# Fitting a minibinder to AmmeMemoRadiSam system protein A

An arginine in a proline-rich loop marks this site on the target, the bacterial AmmeMemoRadiSam system protein A. A helical minibinder of 64 residues is modelled against it. All structures and outcomes here are computed, so they forecast binding without measuring it.

Target sequence: MDAIGSQALWLARQSVEYYVRSQALLPPPTDPPPLLRDPGAAFVTLRLGKALRGCIGTLGPTKPTLAHEIMANAVAAASSDPRFPPVAPSELVVLLYEVDILGALEPIPDEGHLDPDQYGVVVEAGGRRGVLLPAIEGVTTPSQQVAIAKSKALIRPSQAVTLYRFTVTRFREEGE

Starting binder: QEELSEEEVFDEIMEMREEYRKAIRKARKAGSYDEQQKIIKEFEEKFKGIPSFDLFLLIYLKLP

Predicted structure:
């Protein structure tokens, strides 16, 4: 794993562990590593073995630095994902971290510009946005990718959507 | 046995999503990990026979 991946995963883990143990936020670094210094978008995914435990991300920068973005999303994934109860202290020793750093969103005219192995998708309609990351097991066609993203955003199958694609640089901890 | 339309599948998933959100809100109020897990399992037992249940799990619980 390269230096940026190690730094990103370390920040996510430290942010979650500090928050769960102390109920306080770890302050973002004042001088972050060079590759995490610029604003950026990231998703942080937490897993127990292969099972999803939480995932929160942003599609554009909302913090001054990518380091801060990762840290904020990591805490949100552990504490504020509405699909799960907050991470308990007893879970920390077995928790696995993934960080996806997003490239720019690119508008596309149709599904023919998607490839689920290369690109994530954003679907948008009526103020709702759905996101599906690239290279997800079980998601193999553009049509499937779009249908899932629409369902996640509560967009009816018959509703037309605006489409975007994006790449990620994915870093994940290896499980046992 | 009749296949559900895409719109009928959507409606089933939305109903399960709302019931799941209720279960999670209840679980967030529970005092122990075991109580939280019991509440989540009760949801699963209630809905496991619904045709769109596995798709609901995929979309909302397995996929980030």
């Amino acid at each position: 794993m390269d230096a940026i991946g190690s730094q990103a995963l370390w920040l996510a883990r430290q942010s979650v562990e500090y928050y769960v143990r102390s109920q306080a936020l770890l302050p973002p670094p004042t001088d972050p590593p060079p590759l995490l210094r610029d604003p950026g978008a990231a998703f942080v995914t937490l897993r127990l073995g292969k099972a999803l435990r939480g995932c929160i991300g942003t599609l554009g920068p909302t913090k001054p630095t990518l380091a801060h973005e990762i840290m904020a999303n990591a805490v949100a994934a552990a504490s504020s994902d509405p699909r799960f109860p907050p991470v308990a202290p007893s879970e920390l020793v077995v928790l696995l971290y993934e960080v996806d750093i997003l490239g720019a969103l690119e508008p596309i005219p149709d599904e023919g510009h998607l490839d689920p192995d290369q690109y994530g998708v954003v679907v948008e309609a009526g103020g709702r946005r759905g996101v599906l990351l690239p290279a997800i097991e079980g998601v193999t066609t553009p049509s499937q990718q779009v249908a899932i993203a629409k369902s996640k955003a509560l967009i009816r199958p018959s509703q037309a959507v605006t489409l975007y694609r994006f790449t990620v640089t994915r870093f994940r901890e290896e499980g046992e | 046995q009749e296949e559900l339309s895409e719109e009928e599948v959507f409606d089933e998933i939305m109903e399960m999503r709302e019931e799941y959100r209720k279960a999670i809100r209840k679980a967030r109020k529970a005092g122990s990990y075991d109580e939280q897990q019991k509440i989540i399992k009760e949801f699963e037992e209630k809905f496991k026979g619904i045709p769109s249940f596995d798709l609901f799990l995929l979309i909302y619980l397995k996929l980030p």

That arginine is the target's Arg83. The binder's first helix reaches both its loop and a second target loop, Leu154 to Ser158, while the binder's tail lies among largely nonpolar target residues. Each variant makes substitutions in the running best binder and is compared with it.

## 1. Arg17His

Arg17His is superior by the score and becomes the running best. Both side chains rest against the target's Leu154 from the first helix. A compact, mostly uncharged ring may suit a leucine neighbour better than a flexible cation, although the contact itself persists.

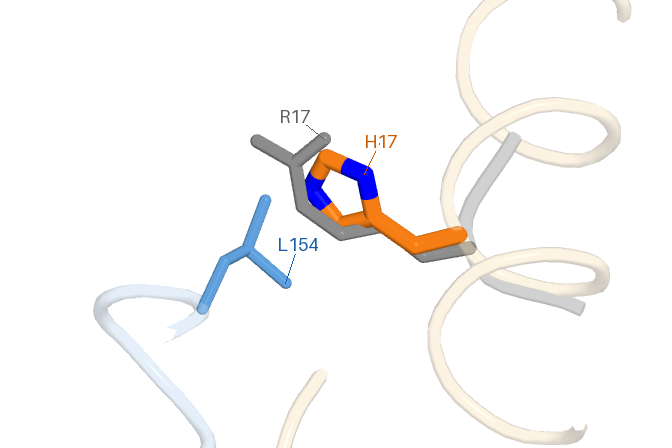
Arg17His beside the target's Leu154, with the old side chain gray, the new one orange and target residues blue. The close-ups each come from a single predicted structure, whose polar contacts are dashed; the text follows the consensus of the predictions, so the two can differ.

## 2. Tyr33His + Ile40Val + Leu63Ile

Tyr33His + Ile40Val + Leu63Ile leaves the prediction about level and is not kept. In the second helix, His33 sits more firmly against the target's Ala88 and Glu91, but the shorter Val40 loses the target's Pro85. In the tail, Ile63 adds the target's Leu132 and Ile136. Gains and losses may cancel.

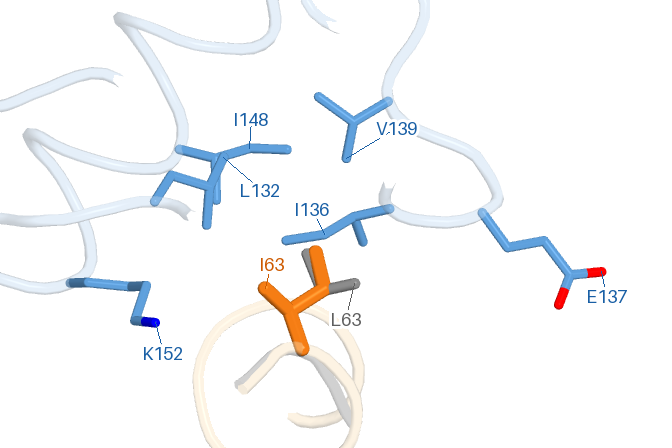
Leu63Ile among the target's Leu132, Ile136, Val139 and Ile148.

## 3. Phe10Tyr + Leu63Phe + Pro64Ile

Phe10Tyr + Leu63Phe + Pro64Ile is far inferior by the score and is discarded. Tyr10 keeps its packing and adds a hydrogen bond to the backbone of the target's Leu154. Phe63 touches more nonpolar target residues, while Ile64 trades the target's Ile136 for Leu133. Both tail positions lose their backbone hydrogen bonds to the target's Arg83. A displaced tail could explain the decline, but no substitution is isolated.

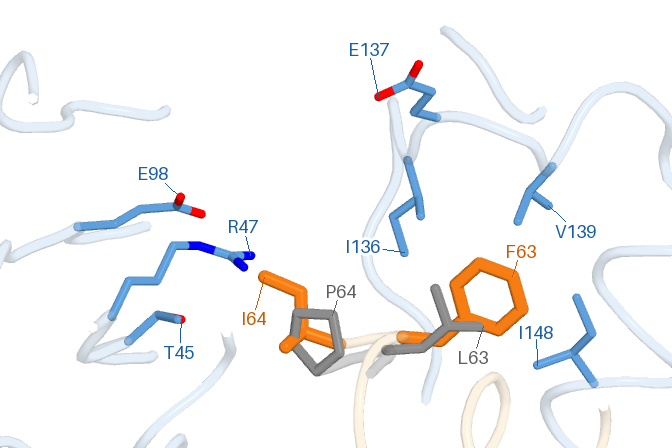
Leu63Phe and Pro64Ile near the target's Thr45, Ile136, Val139 and Ile148.

## 4. Phe10Tyr + Arg28Lys + Pro64Ser

The predicted effect of Phe10Tyr + Arg28Lys + Pro64Ser is strongly negative, so the running best stands. Tyr10 behaves as before. Arg28, late in the first helix, hydrogen-bonds to the backbone of the target's Ser79, Asp81 and Phe84; lysine, lacking the broad guanidinium group, makes none of these bonds. Ser64 gives up proline's packing against the target's Thr45, Leu52 and Ile136. Either loss could matter, and Tyr10 remains a suspect.

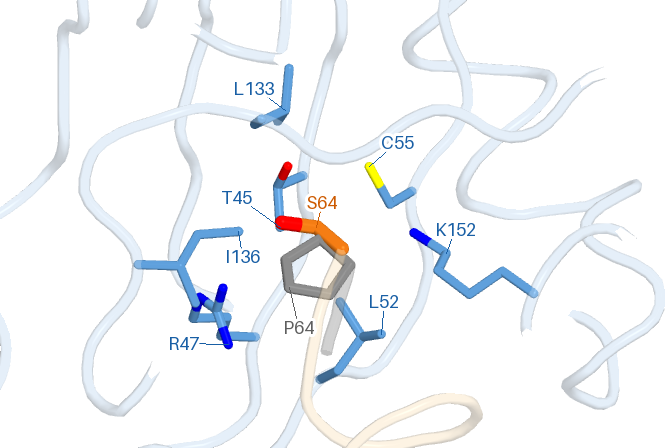
Pro64Ser near the target's Thr45, Leu52, Cys55 and Ile136.

## 5. Glu7Asp + Glu15Phe + Asp34Glu

Glu7Asp + Glu15Phe + Asp34Glu makes no clear difference and is set aside. The shorter Asp7 keeps the salt bridge to the target's Arg156 but no longer reaches Pro157 or Ser158, suggesting that charge matters more than length here. Binder positions 15 and 34 stay off the interface.

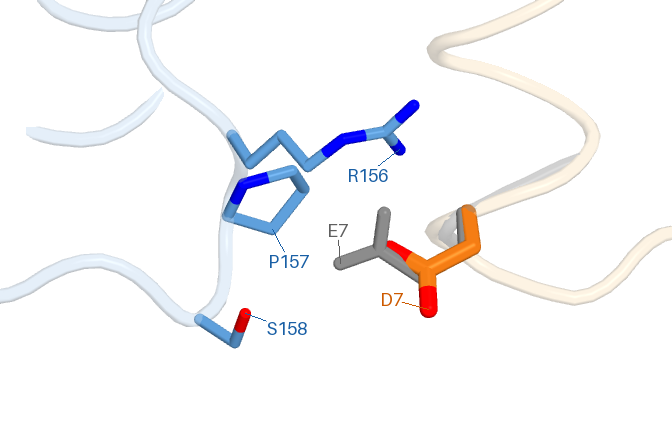
Glu7Asp beside the target's Arg156, Pro157 and Ser158.

## 6. Tyr60Phe

With Tyr60Phe the score holds roughly steady, and the running best is unchanged. This third-helix residue shifts its packing from the target's Arg83 to Lys152 and Leu154. Its hydrogen bond to Arg83 comes from the backbone and survives, so the hydroxyl appears dispensable.

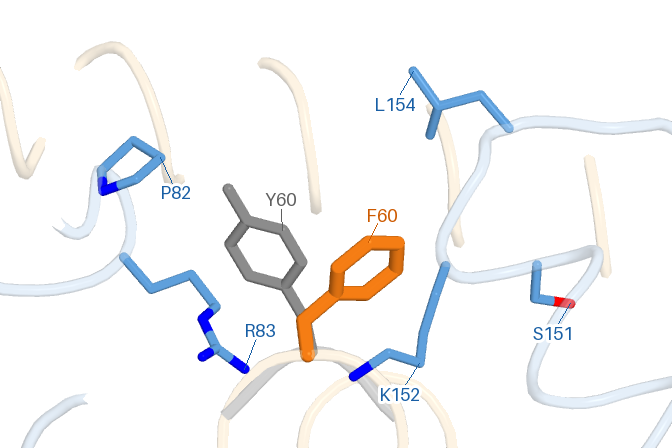
Tyr60Phe near the target's Arg83, Lys152 and Leu154.

## 7. Met14Lys + Tyr60Phe + Leu63Ile

Met14Lys + Tyr60Phe + Leu63Ile has a positive predicted effect, and all three are carried forward. Lys14, in the first helix, only grazes the target's Leu154, where methionine rested. Phe60 lies against the target's Lys152. Ile63 adds the target's Ile136 to Ile148 and keeps its backbone bond to Arg83, though the binder's Pro64 loses its own.

A branched aliphatic side chain plausibly suits this nonpolar patch. However, Ile63 and Phe60 have each appeared in a neutral variant, so the gain may depend on Lys14 or on the combination.

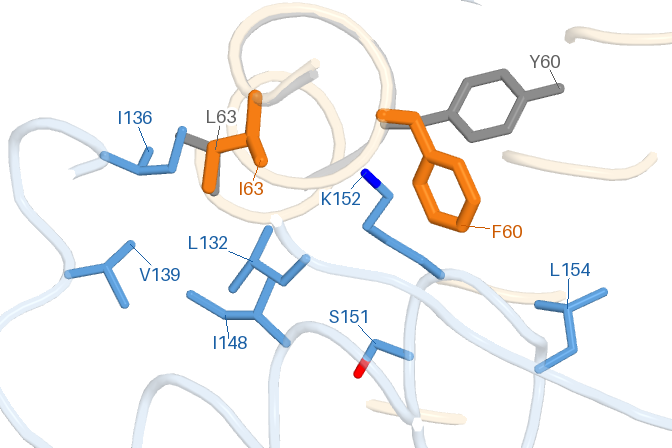
Tyr60Phe and Leu63Ile near the target's Ile136, Ile148 and Lys152.

## 8. Met16Phe + Tyr20Leu + Lys62Glu

By the score, Met16Phe + Tyr20Leu + Lys62Glu is markedly inferior, and it is dropped. In the first helix, Phe16 stays off the target, while Leu20 loses tyrosine's packing and hydrogen bond with the target's Arg83. Glu62, in the third helix, gains a salt bridge to the target's Arg47. The binder's Glu7 also slips from the target's Pro157 and Ser158. These contacts do not identify a culprit, but a new salt bridge evidently guarantees nothing.

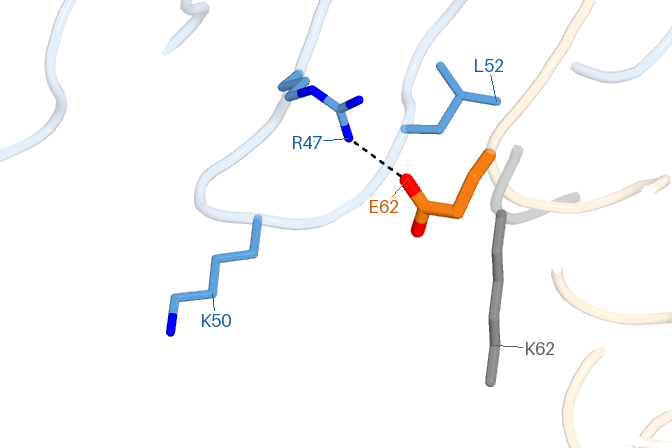
Lys62Glu near the target's Arg47, Lys50 and Leu52.

## 9. Glu2Arg

Glu2Arg is essentially neutral and is not retained. It reverses a charge in the binder's opening loop, where neither side chain has a lasting target contact.

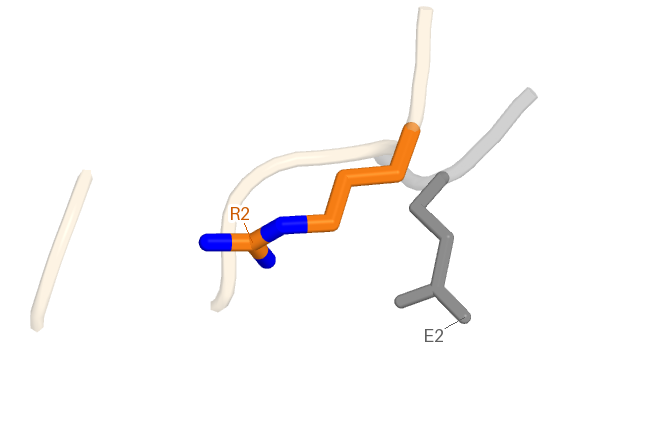
Glu2Arg, with no target residue close enough to be drawn.

## 10. Glu6Pro + Arg28Gln + Leu61Ser

Glu6Pro + Arg28Gln + Leu61Ser proves inferior by the score and is rejected. Pro6 still touches the target's Pro157. Gln28 keeps the target's Pro86 but loses arginine's hydrogen bonds, and the small, polar Ser61 only brushes the target's Phe84, which leucine covered. The binder's Phe60 also loses its bond to Arg83. Both replacements of Arg28 have accompanied declines, which suggests that its bonds matter, though neither is tested alone.

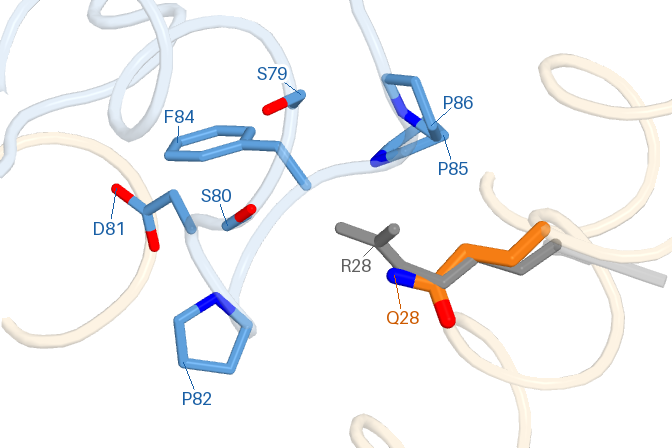
Arg28Gln beside the target's Ser79, Asp81, Phe84 and Pro86.

## 11. Ile13Leu + Tyr33His + Gln37Met

The prediction hardly moves with Ile13Leu + Tyr33His + Gln37Met, which is not adopted. Leu13 skims the target's Ser151, and His33 and Met37 find no stable partner. The binder's Phe60 again loses its bond to the target's Arg83 while gaining Ser151 and Leu154, so that loss need not be costly.

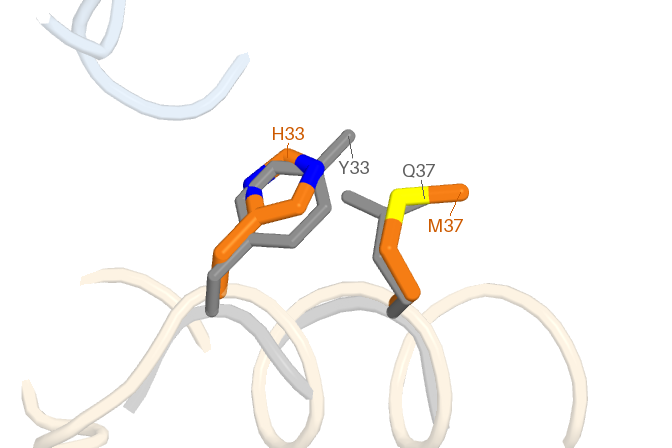
Tyr33His and Gln37Met, with no target residue near enough to be shown.

## 12. Tyr20Leu + Tyr33His + Leu57Lys

Tyr20Leu + Tyr33His + Leu57Lys is superior by the score and becomes the running best. Leu20 gives up the hydrogen bond but this time lies against the target's Arg83, whose aliphatic stem can accept nonpolar packing. His33 meets the target's Ala88 and Glu91, and Lys57 stays off the interface. The binder's Ile24 and Phe60 gain the target's Pro82 and Arg83 respectively, while its Ile40 loses Pro85.

Closer packing around the Arg83 loop may explain the gain. Leu20 also appears in variant 8, and His33 in two neutral variants, so context seems to matter.

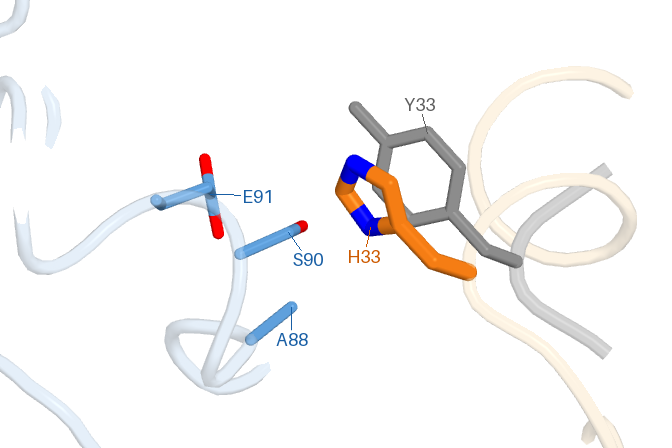
Tyr33His beside the target's Ala88, Ser90 and Glu91.

## 13. Glu3Ile + Gly31Ser + Gln37Met

Glu3Ile + Gly31Ser + Gln37Met scores much like the running best, which stays. Positions 3 and 31 lie in binder loops and 37 in the second helix, and none engages the target. The binder's His33 loses the target's Glu91 at no evident cost.

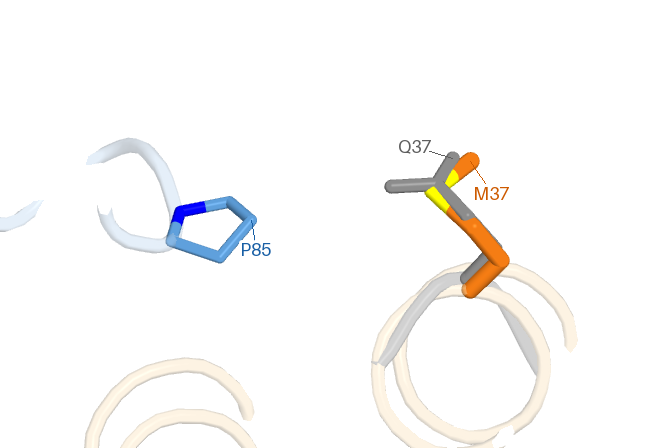
Gln37Met near the target's Pro85.

## 14. Asp11Glu

Asp11Glu has no appreciable predicted effect and is not kept. Either acid forms a salt bridge from the first helix to the target's Arg156. The binder's Glu7 loses the target's Pro157 and Ser158, again suggesting that those contacts are secondary.

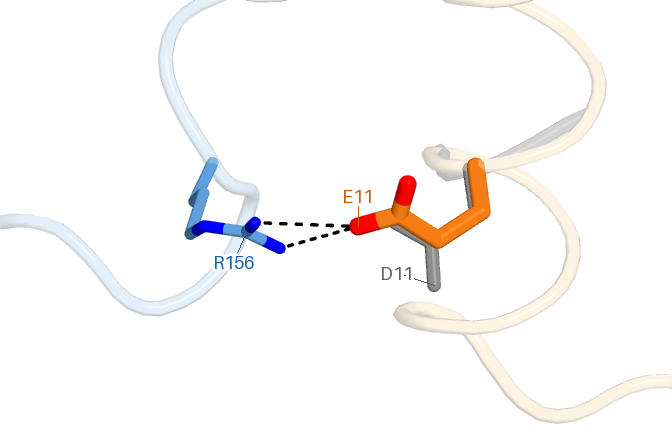
Asp11Glu beside the target's Arg156.

## 15. Asp11Glu + Leu58Arg + Lys62Glu

The result for Asp11Glu + Leu58Arg + Lys62Glu is about even, leaving the running best in place. Glu11 preserves the salt bridge, and Arg58 reaches from the third helix to hydrogen-bond with the backbone of the target's Glu137. Glu62 merely grazes the target's Leu52, without the salt bridge of variant 8. The added polar contact brings no net benefit.

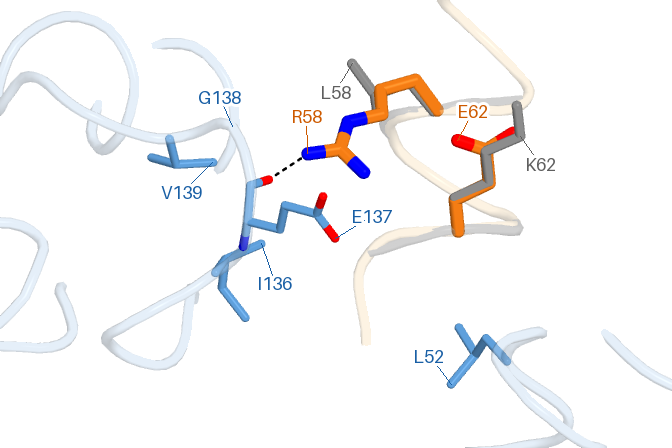
Leu58Arg and Lys62Glu near the target's Leu52, Ile136 and Glu137.

## 16. Glu7Arg + Phe10Ile + Ile40Leu

For Glu7Arg + Phe10Ile + Ile40Leu the predicted effect is sharply negative, and the variant is discarded. Arg7 replaces an acid with a cation near the target's Arg156 and loses its contacts; the binder's Asp11 loses its salt bridge too. Ile10 scarcely reaches the target's Leu154 to Pro157 stretch, which phenylalanine covered. Leu40 gains the target's Pro85. Charge repulsion and lost aromatic packing are both plausible causes.

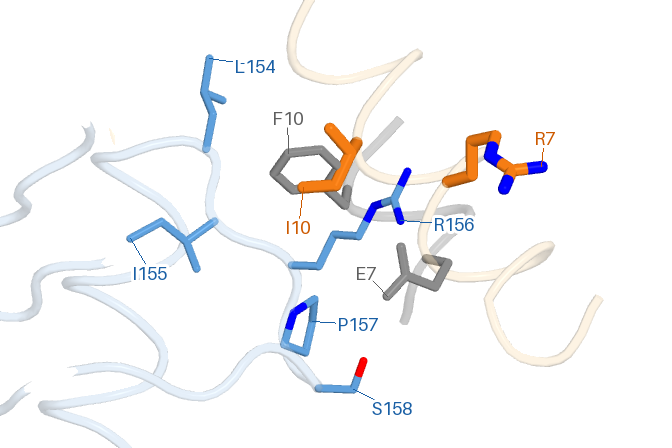
Glu7Arg and Phe10Ile beside the target's Leu154, Ile155, Arg156 and Pro157.

## What the target wants

The overall best is variant 12, far superior to the start by the score and with a confidently predicted interface. It carries Met14Lys + Arg17His + Tyr20Leu + Tyr33His + Leu57Lys + Tyr60Phe + Leu63Ile.

Final binder: QEELSEEEVFDEIKEMHEELRKAIRKARKAGSHDEQQKIIKEFEEKFKGIPSFDLFKLIFLKIP

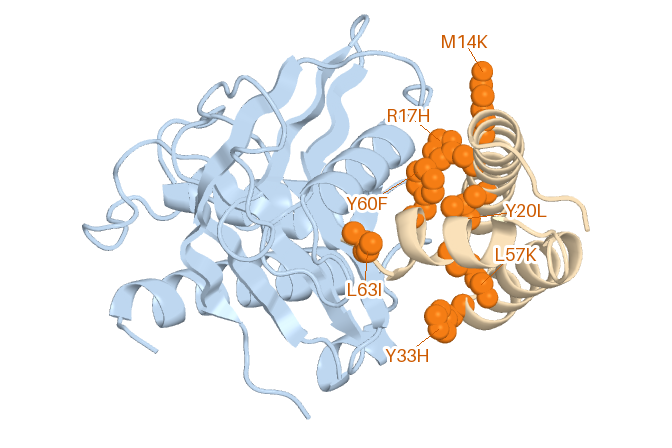
The final complex, with the target pale blue, the binder pale orange and side chains that differ from the start as orange spheres.

At the target's Arg156 loop, the predictions favor acids of either length at binder positions 7 and 11, phenylalanine at 10 and histidine at 17. Around the target's Arg83 loop, they favor Arg28 for backbone hydrogen bonds, with nonpolar packing from Leu20, Ile24 and Leu61 and an aromatic ring at 60. In the tail, they favor an aliphatic residue at 63, its backbone bonded to the target's Arg83, followed by Pro64.

They disfavor variants that put a positive charge at 7, replace Phe10, Arg28 or Pro64, or introduce a bulky ring at 63 or serine at 61. Each warning comes from combined substitutions, so the individual costs remain uncertain.